# Mutating an antibody Fv against a DUF2188 protein

The target was a DUF2188 domain-containing protein from Actinomycetes.

Target sequence: MAWSWKLEKADGQDAGAAEETFPTRSDAESWLGENWRDLRADGVERVVLLDDGAAVYTMSLDEA

Starting Fv, numbered sequentially along each chain: VH: QVQLQQSGAEVKKPGSSVKVSCKASGGNFSTNAFSWVRQAPGQGLEWMGGIVLIFDTLNYAQKFQGRVTITADESTSTAYMELSSLRSEDTAVYYCAQARFAGYDFDYWGKGTLVTVSS VL: SYVLTQPPSASGTPGQRVAISCSGSNSNLGGLSVHWYQQLPGAAPKLLIYSNNKRPSGVPDRFSGSNSGTSASLAISRLQSEDEADYYCAAGKVLRTPLVFGGGTKVTVL

Co-folded model of the target and the binder:
């Protein structure tokens, strides 16, 4: 029952998970809205929403 | 990169409704949040509400609750704001603004749509 | 409802530093993200500072922001004539609160 983000850098490298876990999907999504620019500055290109480790969706942090 | 093209100026009578459009080009429409911000002549900015398609979220400022309807049409990449029961104090420039992932850090703004409410 | 208060005006001469405060009506801005918008005469607003203190690409480093938790501030160092504009703070938390704008501050370059 923990929501989290898997971080992916260029060339498909797994950058690990964000350290935060969230009790709800909405909490995770609020966190992404507040932090996506910092993730991009650190070289993260995609994020995968995990529900207890199971992938729900992937989103690109690139505009195009 | 992203451009927001708003519909043209409108003159309305008190008690009527107005629907302003905001067509987005460039970027990914579904991951973007669209907000509507108005500015009465000589006054400051006022957030009215916003919509986020990918998070299925719709939120309105309490002042406008019951009079404003914000929608989006993904097939035309267009966001809409409809304000009903217009009064003279609703005369303002209405801006659409866009941020990613439900953010309030609006990177892109339309040029604004002047709505004039007069008898 | 939540109110953000800004001074109505500020002024300086070229080369000076101008600071604009933004204070909340009841409590802690520290739980919100503060953004700043510049509005040049006749133009739409433009994002100047996001998430308290960060600059989008293309915004000069003479613009800076801070959020002490009780008050937020925008500073303009090395003031230039093109900085003459209205400046608005805005505060909210994504998917948690509505957004609120401050009343705006007109900056005049003397």
């Amino acid at each position: 029952m923990a929501w989290s983000w898997k971080l992916e850098k260029a060339d498909g490298q797994d950058a690990g998970a964000a350290e935060e876990t969230f009790p709800t999907r909405s909490d995770a999504e609020s966190w992404l809205g507040e932090n996506w620019r910092d993730l991009r500055a650190d070289g993260v290109e995609r994020v995968v929403l995990l529900d207890d480790g199971a992938a729900v969706y992937t989103m690109s942090l690139d505009e195009a | 990169q992203v451009q927001l093209q708003q519909s043209g100026a409108e003159v309305k009578k008190p008690g009527s409704s107005v629907k302003v459009s905001c067509k987005a080009s460039g970027g990914n429409f579904s991951t973007n949040a669209f907000s509507w911000v108005r500015q009465a002549p000589g006054q400051g900015l006022e957030w009215m509400g916003g919509i986020v398609l990918i998070f299925d979220t719709l939120n309105y400022a309490q002042k406008f609750q019951g009079r404003v309807t914000i929608t989006a049409d993904e097939s035309t990449s267009t966001a809409y704001m409809e304000l009903s029961s217009l009064r003279s104090e609703d005369t303002a420039v209405y801006y659409c603004a866009q941020a990613r992932f439900a953010g309030y850090d609006f990177d892109y703004w339309g040029k604004g749509t002047l709505v004039t409410v007069s008898s | 409802s939540y109110v953000l208060t800004q001074p109505p005006s500020a002024s300086g001469t070229p080369g000076q530093r101008v600071a604009i405060s933004c204070s909340g009506s009841n409590s802690n801005l520290g739980g919100l993200s503060v953004h700043w918008y510049q509005q040049l005469p006749g133009a739409a607003p433009k994002l100047l500072i996001y998430s308290n203190n960060k600059r989008p690409s293309g915004v000069p480093d003479r613009f800076s922001g801070s959020n002490s938790g009780t008050s937020a501030s925008l500073a303009i160092s090395r003031l230039q004539s093109e900085d003459e504009a209205d400046y608005y703070c805005a505060a909210g938390k994504v998917l948690r609160t509505p957004l609120v704008f401050g009343g705006g501050t007109k900056v005049t370059v003397l």

All structures and effects on binding described here came from calculation, not experiment.

## Trial 1: VH D107Y

With D107Y in CDR-H3, predicted binding was essentially unchanged, and the starting design was kept. The aspartate had formed a salt bridge with target Arg37, whereas tyrosine lay against that arginine and hydrogen-bonded to it, apparently an even trade.

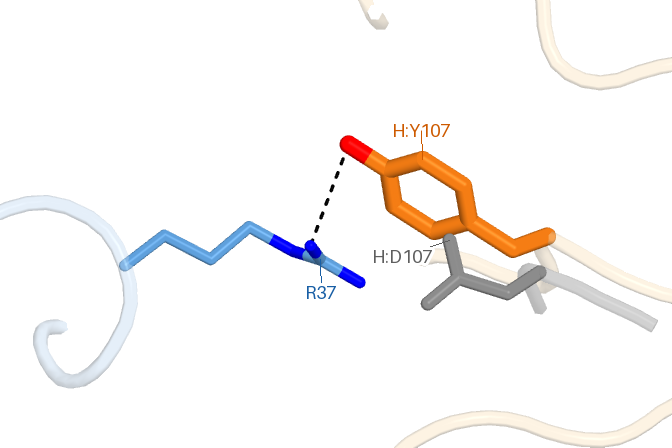
VH D107Y beside target Arg37, with the old side chain in gray, the new one in orange and the target in blue. Throughout, dashed lines are the polar contacts of just the one model drawn; the description keeps to bonds found in a majority of the models.

## Trial 2: VL Y50W and R96E

Combining the VL framework mutation Y50W with R96E in CDR-L3 sharply reduced predicted binding. Tyr50 had rested against target Arg37, while Arg96 had hydrogen-bonded to target Ser26 and paired with Asp27. The variant could not be placed reliably on the target. Repulsion between the new glutamate and Asp27 was plausible, but the bulky tryptophan may have contributed too.

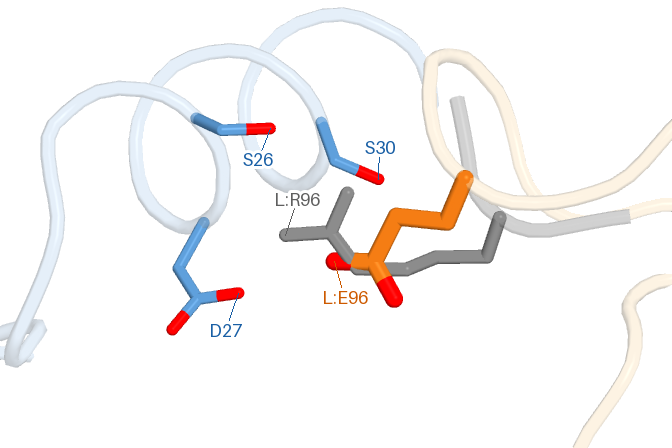
VL R96E with target Ser26, Asp27 and Ser30.

## Trial 3: VL G92N and R96L

The CDR-L3 pair G92N and R96L ranked far worse. Gly92 had only grazed target Glu34, and leucine could not reproduce the polar bonds of Arg96. Again no trustworthy complex emerged. Loss of the arginine was common to this trial and the previous one, although neither isolated it.

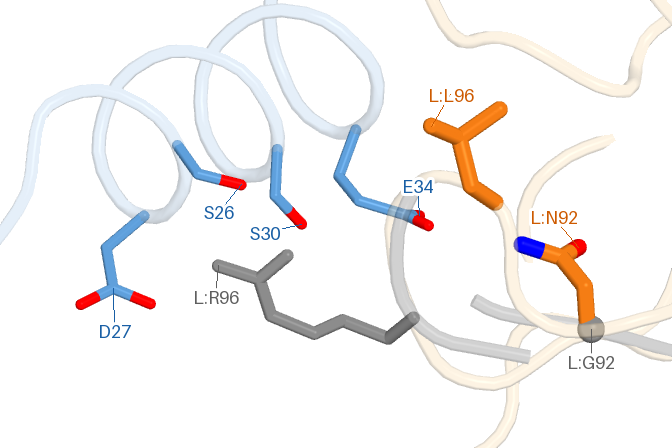
VL G92N and R96L, laid onto the earlier design's pose, with target Ser26, Asp27, Ser30 and Glu34.

## Trial 4: VL V94Y

V94Y in CDR-L3 was predicted to be harmless but offered no gain, and it was not retained. Tyrosine kept the backbone hydrogen bond to target Ser30 and gave up valine's contacts with Gly33 and Glu34. New packing elsewhere, including VH Phe55 against target Tyr57, may have compensated.

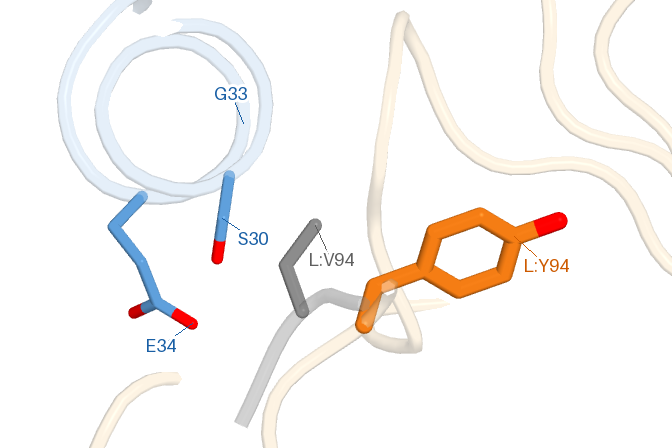
VL V94Y with target Ser30, Gly33 and Glu34.

## Trial 5: VH F55Y

F55Y in CDR-H2 improved predicted binding, giving a new best design so far. Phenylalanine had lain against target Glu29 and Met59. Tyrosine kept the Glu29 contact and engaged target Tyr57 through both packing and a hydrogen bond, suggesting that the added hydroxyl had found a useful partner. Meanwhile, VL Ser51 gained a hydrogen bond to target Glu34 as VL Val94 lost its hold on that residue.

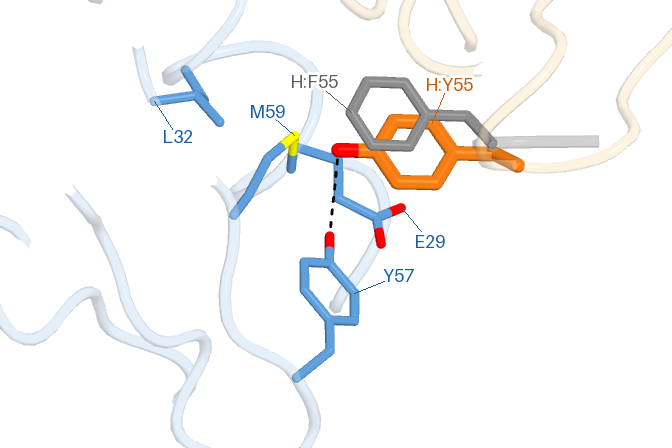
VH F55Y with target Glu29, Leu32, Tyr57 and Met59.

## Trial 6: VL V94T

The calculation disfavored V94T, made on the design now carrying VH Tyr55. Threonine still touched target Ser30, but the backbone hydrogen bond disappeared. VL Arg96 also switched its salt bridge from target Asp27 to Glu29, and VL Ser51 let go of target Glu34. A polar group within a valine-sized side chain thus seemed to unsettle the neighboring contacts.

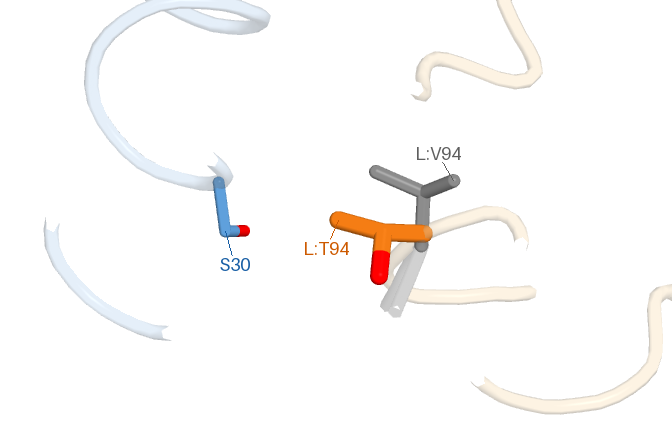
VL V94T beside target Ser30.

## Trial 7: VH R100F

Predicted binding fell steeply with R100F in CDR-H3. Arginine had packed against target Trp36 while hydrogen-bonding to the backbone of Ser60, Leu61 and Asp62. Phenylalanine contacted Trp36 and Leu61, but its ring had no donors to offer backbone carbonyls. Packing alone appeared insufficient here.

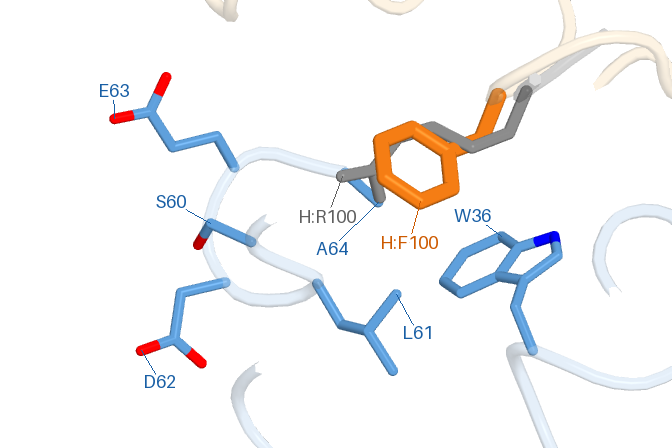
VH R100F with target Trp36 and Ser60 through Ala64.

## Trial 8: VH A102T

A102T in CDR-H3 ranked worse than the best design so far. Alanine and threonine alike made only glancing contact with target Glu29, Ser30 and Gly33, so the contacts did not explain the loss.

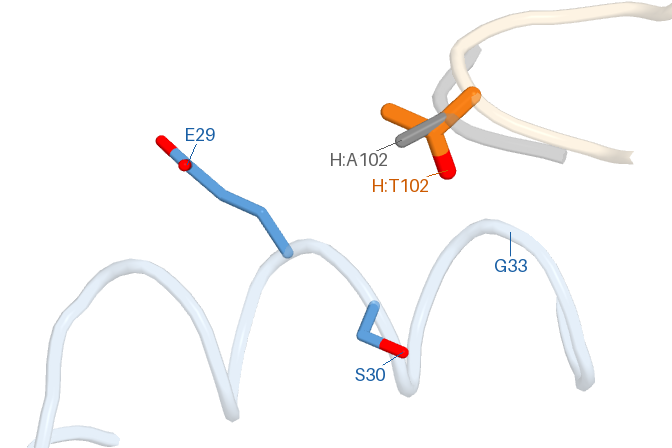
VH A102T with target Glu29, Ser30 and Gly33.

## Trial 9: VL L95Y

L95Y in CDR-L3 was predicted to boost binding and was carried forward alongside VH Tyr55. Leucine had touched target Ser26 and Glu29, whereas tyrosine packed only against Ser26 in this model. A broad ring may have covered the helix surface better, but the contacts gave no clear reason for the gain.

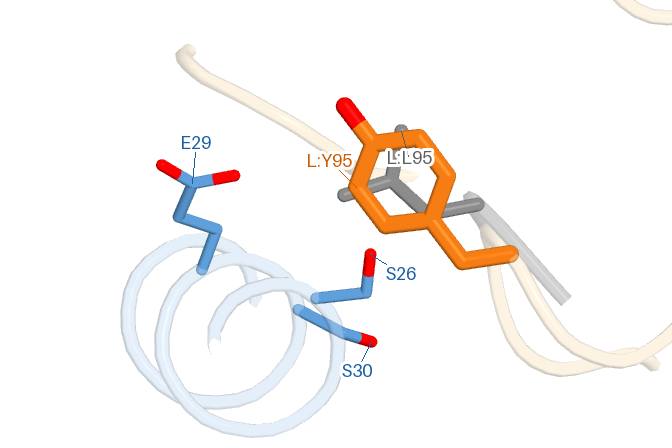
VL L95Y with target Ser26, Glu29 and Ser30.

## Trial 10: VH R100L

R100L was strongly disfavored by the calculation. Arginine had been lying against target Trp36 and Leu61 and bonding to the backbone of Leu61 and Asp62; with leucine, no dependable binding mode was found. As with phenylalanine, the likely trouble was a hydrophobic side chain unable to supply those hydrogen bonds.

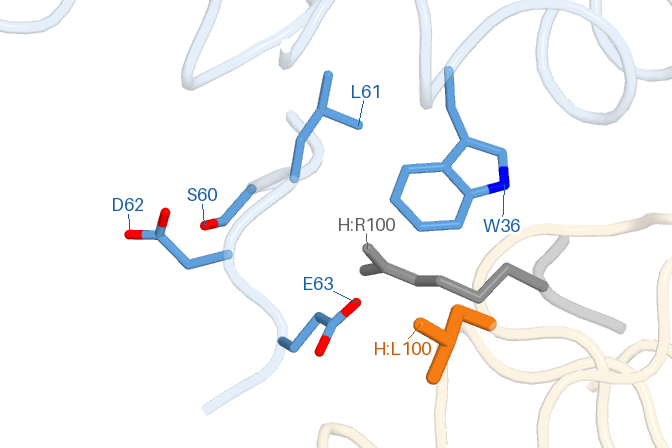
VH R100L with target Trp36 and Ser60 through Glu63.

## Trial 11: VH N28I

N28I in CDR-H1 left predicted binding about where it was and was set aside. Asparagine had brushed target Glu63, while isoleucine settled against Ala64. Chain ends are often mobile, so packing on this terminal residue may have been worth little.

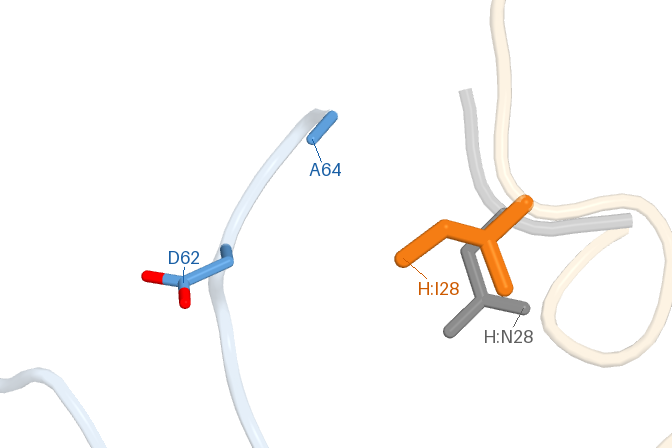
VH N28I with target Asp62 and Ala64.

## Trial 12: VH Y55L

Y55L was predicted to diminish binding. Tyrosine had by then contacted target Glu29, Tyr57 and Met59, with a hydrogen bond to Tyr57. Leucine retained only Glu29, presumably because it lacked both the ring's reach and the hydroxyl. New contacts elsewhere, such as VH Thr31 against target Met59, did not make up the difference.

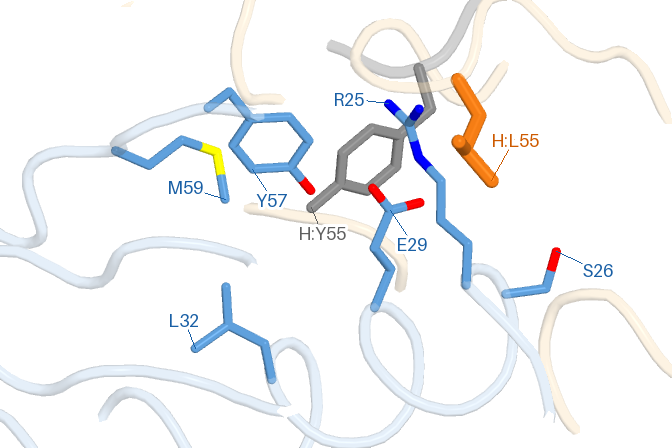
VH Y55L with target Arg25, Ser26, Glu29, Leu32, Tyr57 and Met59.

## Trial 13: VL K54N

K54N in CDR-L2 reduced predicted binding. Lysine had formed a salt bridge with target Asp38 and a hydrogen bond with Asn35, while asparagine made no persistent contact. Reaching this acidic part of the target probably called for both length and positive charge.

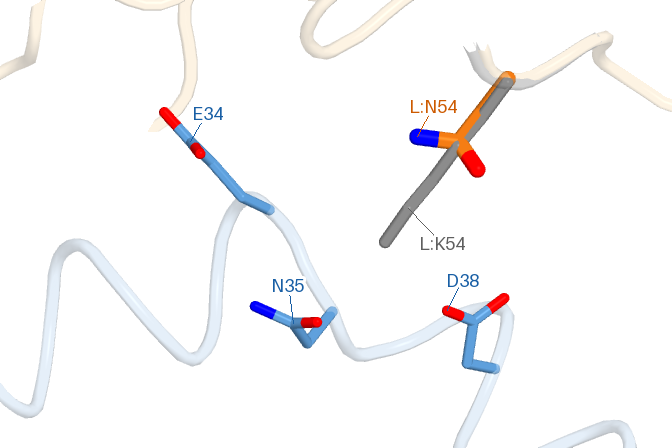
VL K54N with target Glu34, Asn35 and Asp38.

## Trial 14: VH Y55F and VL Y95F

Removing both hydroxyls, through VH Y55F and VL Y95F, was predicted to be harmful. VH Phe55 lost the packing and hydrogen bond with target Tyr57, although VL Phe95 extended its contacts from target Ser26 to Glu29 and Ser30. The result agreed with trial 5 in favoring tyrosine at VH 55, but left the value of the VL hydroxyl unresolved.

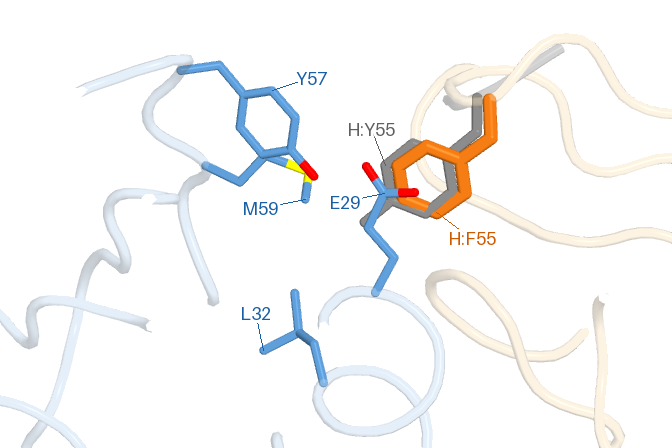
VH Y55F with target Glu29, Leu32, Tyr57 and Met59.

## Trial 15: VH D105Q and VL Y50Q

Together, D105Q in CDR-H3 and Y50Q in the VL framework ranked better, and both entered the best design so far. The old residues had engaged target Arg37, the aspartate by a salt bridge and the tyrosine by packing. VH Gln105 instead hydrogen-bonded to the backbone of target Gly33 and leaned on Glu34, while VL Gln50 bonded to the Glu34 backbone. Neutral amides may have suited the accessible backbone in this acidic stretch, though neither mutation could be credited alone.

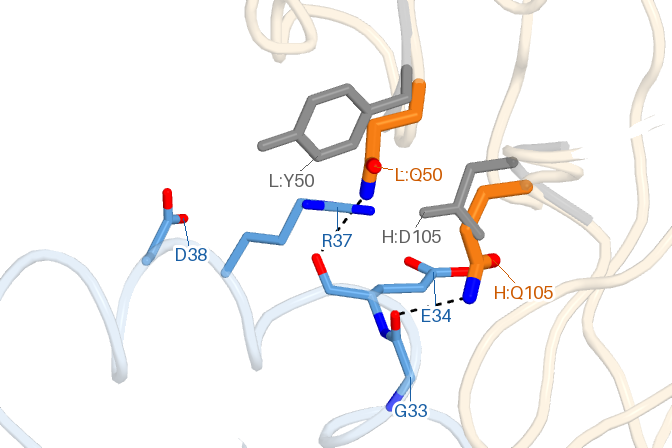
VH D105Q and VL Y50Q with target Gly33, Glu34, Arg37 and Asp38.

## Trial 16: VL V94T

Repeated with the two glutamines in place, V94T greatly reduced predicted binding. Valine had sat against target Ser30, which threonine scarcely reached, and neighboring VL Lys93 lost its salt bridge with target Glu34. As in trial 6, the cost seemed to extend to other contacts of the loop.

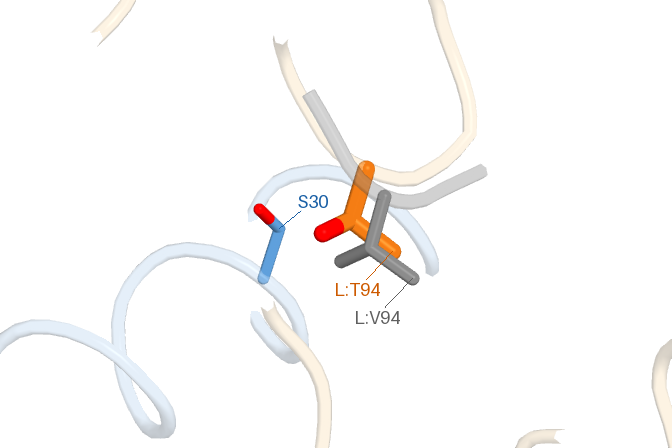
VL V94T next to target Ser30.

## Trial 17: VH N28I

On the updated design, N28I made no appreciable difference to predicted binding and was not kept. Asparagine had lacked any stable contact, while isoleucine met target Glu63 and Ala64. Extra packing at the target's tail again appeared to count for little.

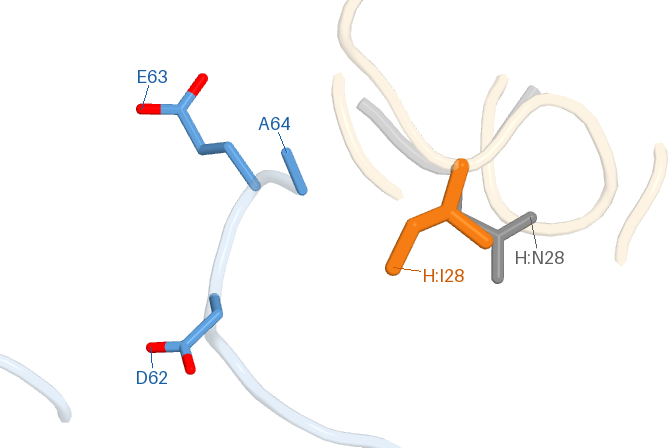
VH N28I with target Asp62, Glu63 and Ala64.

## The final design

The best design overall came from trial 15 and carried VH F55Y and D105Q with VL Y50Q and L95Y. It ranked far better than the start, and its interface was predicted with confidence.

Final Fv: VH: QVQLQQSGAEVKKPGSSVKVSCKASGGNFSTNAFSWVRQAPGQGLEWMGGIVLIYDTLNYAQKFQGRVTITADESTSTAYMELSSLRSEDTAVYYCAQARFAGYQFDYWGKGTLVTVSS VL: SYVLTQPPSASGTPGQRVAISCSGSNSNLGGLSVHWYQQLPGAAPKLLIQSNNKRPSGVPDRFSGSNSGTSASLAISRLQSEDEADYYCAAGKVYRTPLVFGGGTKVTVL

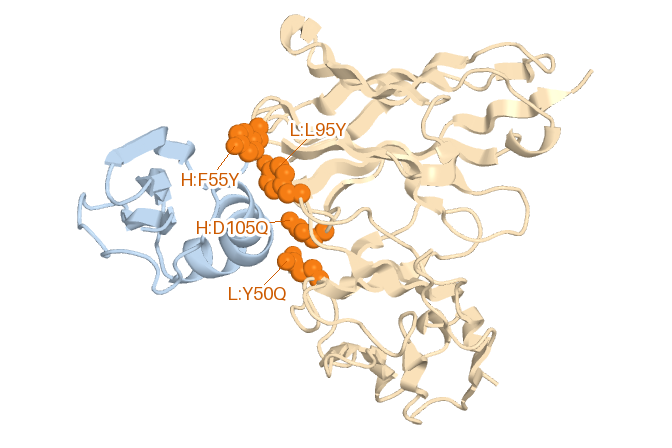
The final complex, with the target in pale blue, the Fv in pale orange and the mutated side chains as orange spheres.

## What the predictions favored

In VH, the predictions favored arginine at 100, able both to pack against target Trp36 and to hydrogen-bond to the backbone around Ser60. Beside it, VH Phe101, which was never varied, covered the target's hydrophobic patch of Leu32, Trp36, Met59 and Leu61. Tyrosine was preferred to phenylalanine or leucine at VH 55, although its partner was uncertain: the final model placed it against target Arg25 rather than Tyr57.

Along the target's acidic helical face, the favored design kept long, positive side chains, with VL Lys54 paired to target Asp38 and VL Arg96 to target Asp27. It had glutamines at VH 105 and VL 50, tested only together, bonding to the target backbone. Tyrosine was preferred to leucine at VL 95, and in the final model it hydrogen-bonded to target Glu29. VL 94 accepted valine or, in the starting design, tyrosine.

The changes to avoid, by these predictions, were hydrophobic replacements for VH Arg100, threonine at VL 94 or VH 102, shortening VL Lys54 to asparagine and, probably, removing VL Arg96. Added hydrophobic contact with the target's C-terminal tip brought no predicted benefit.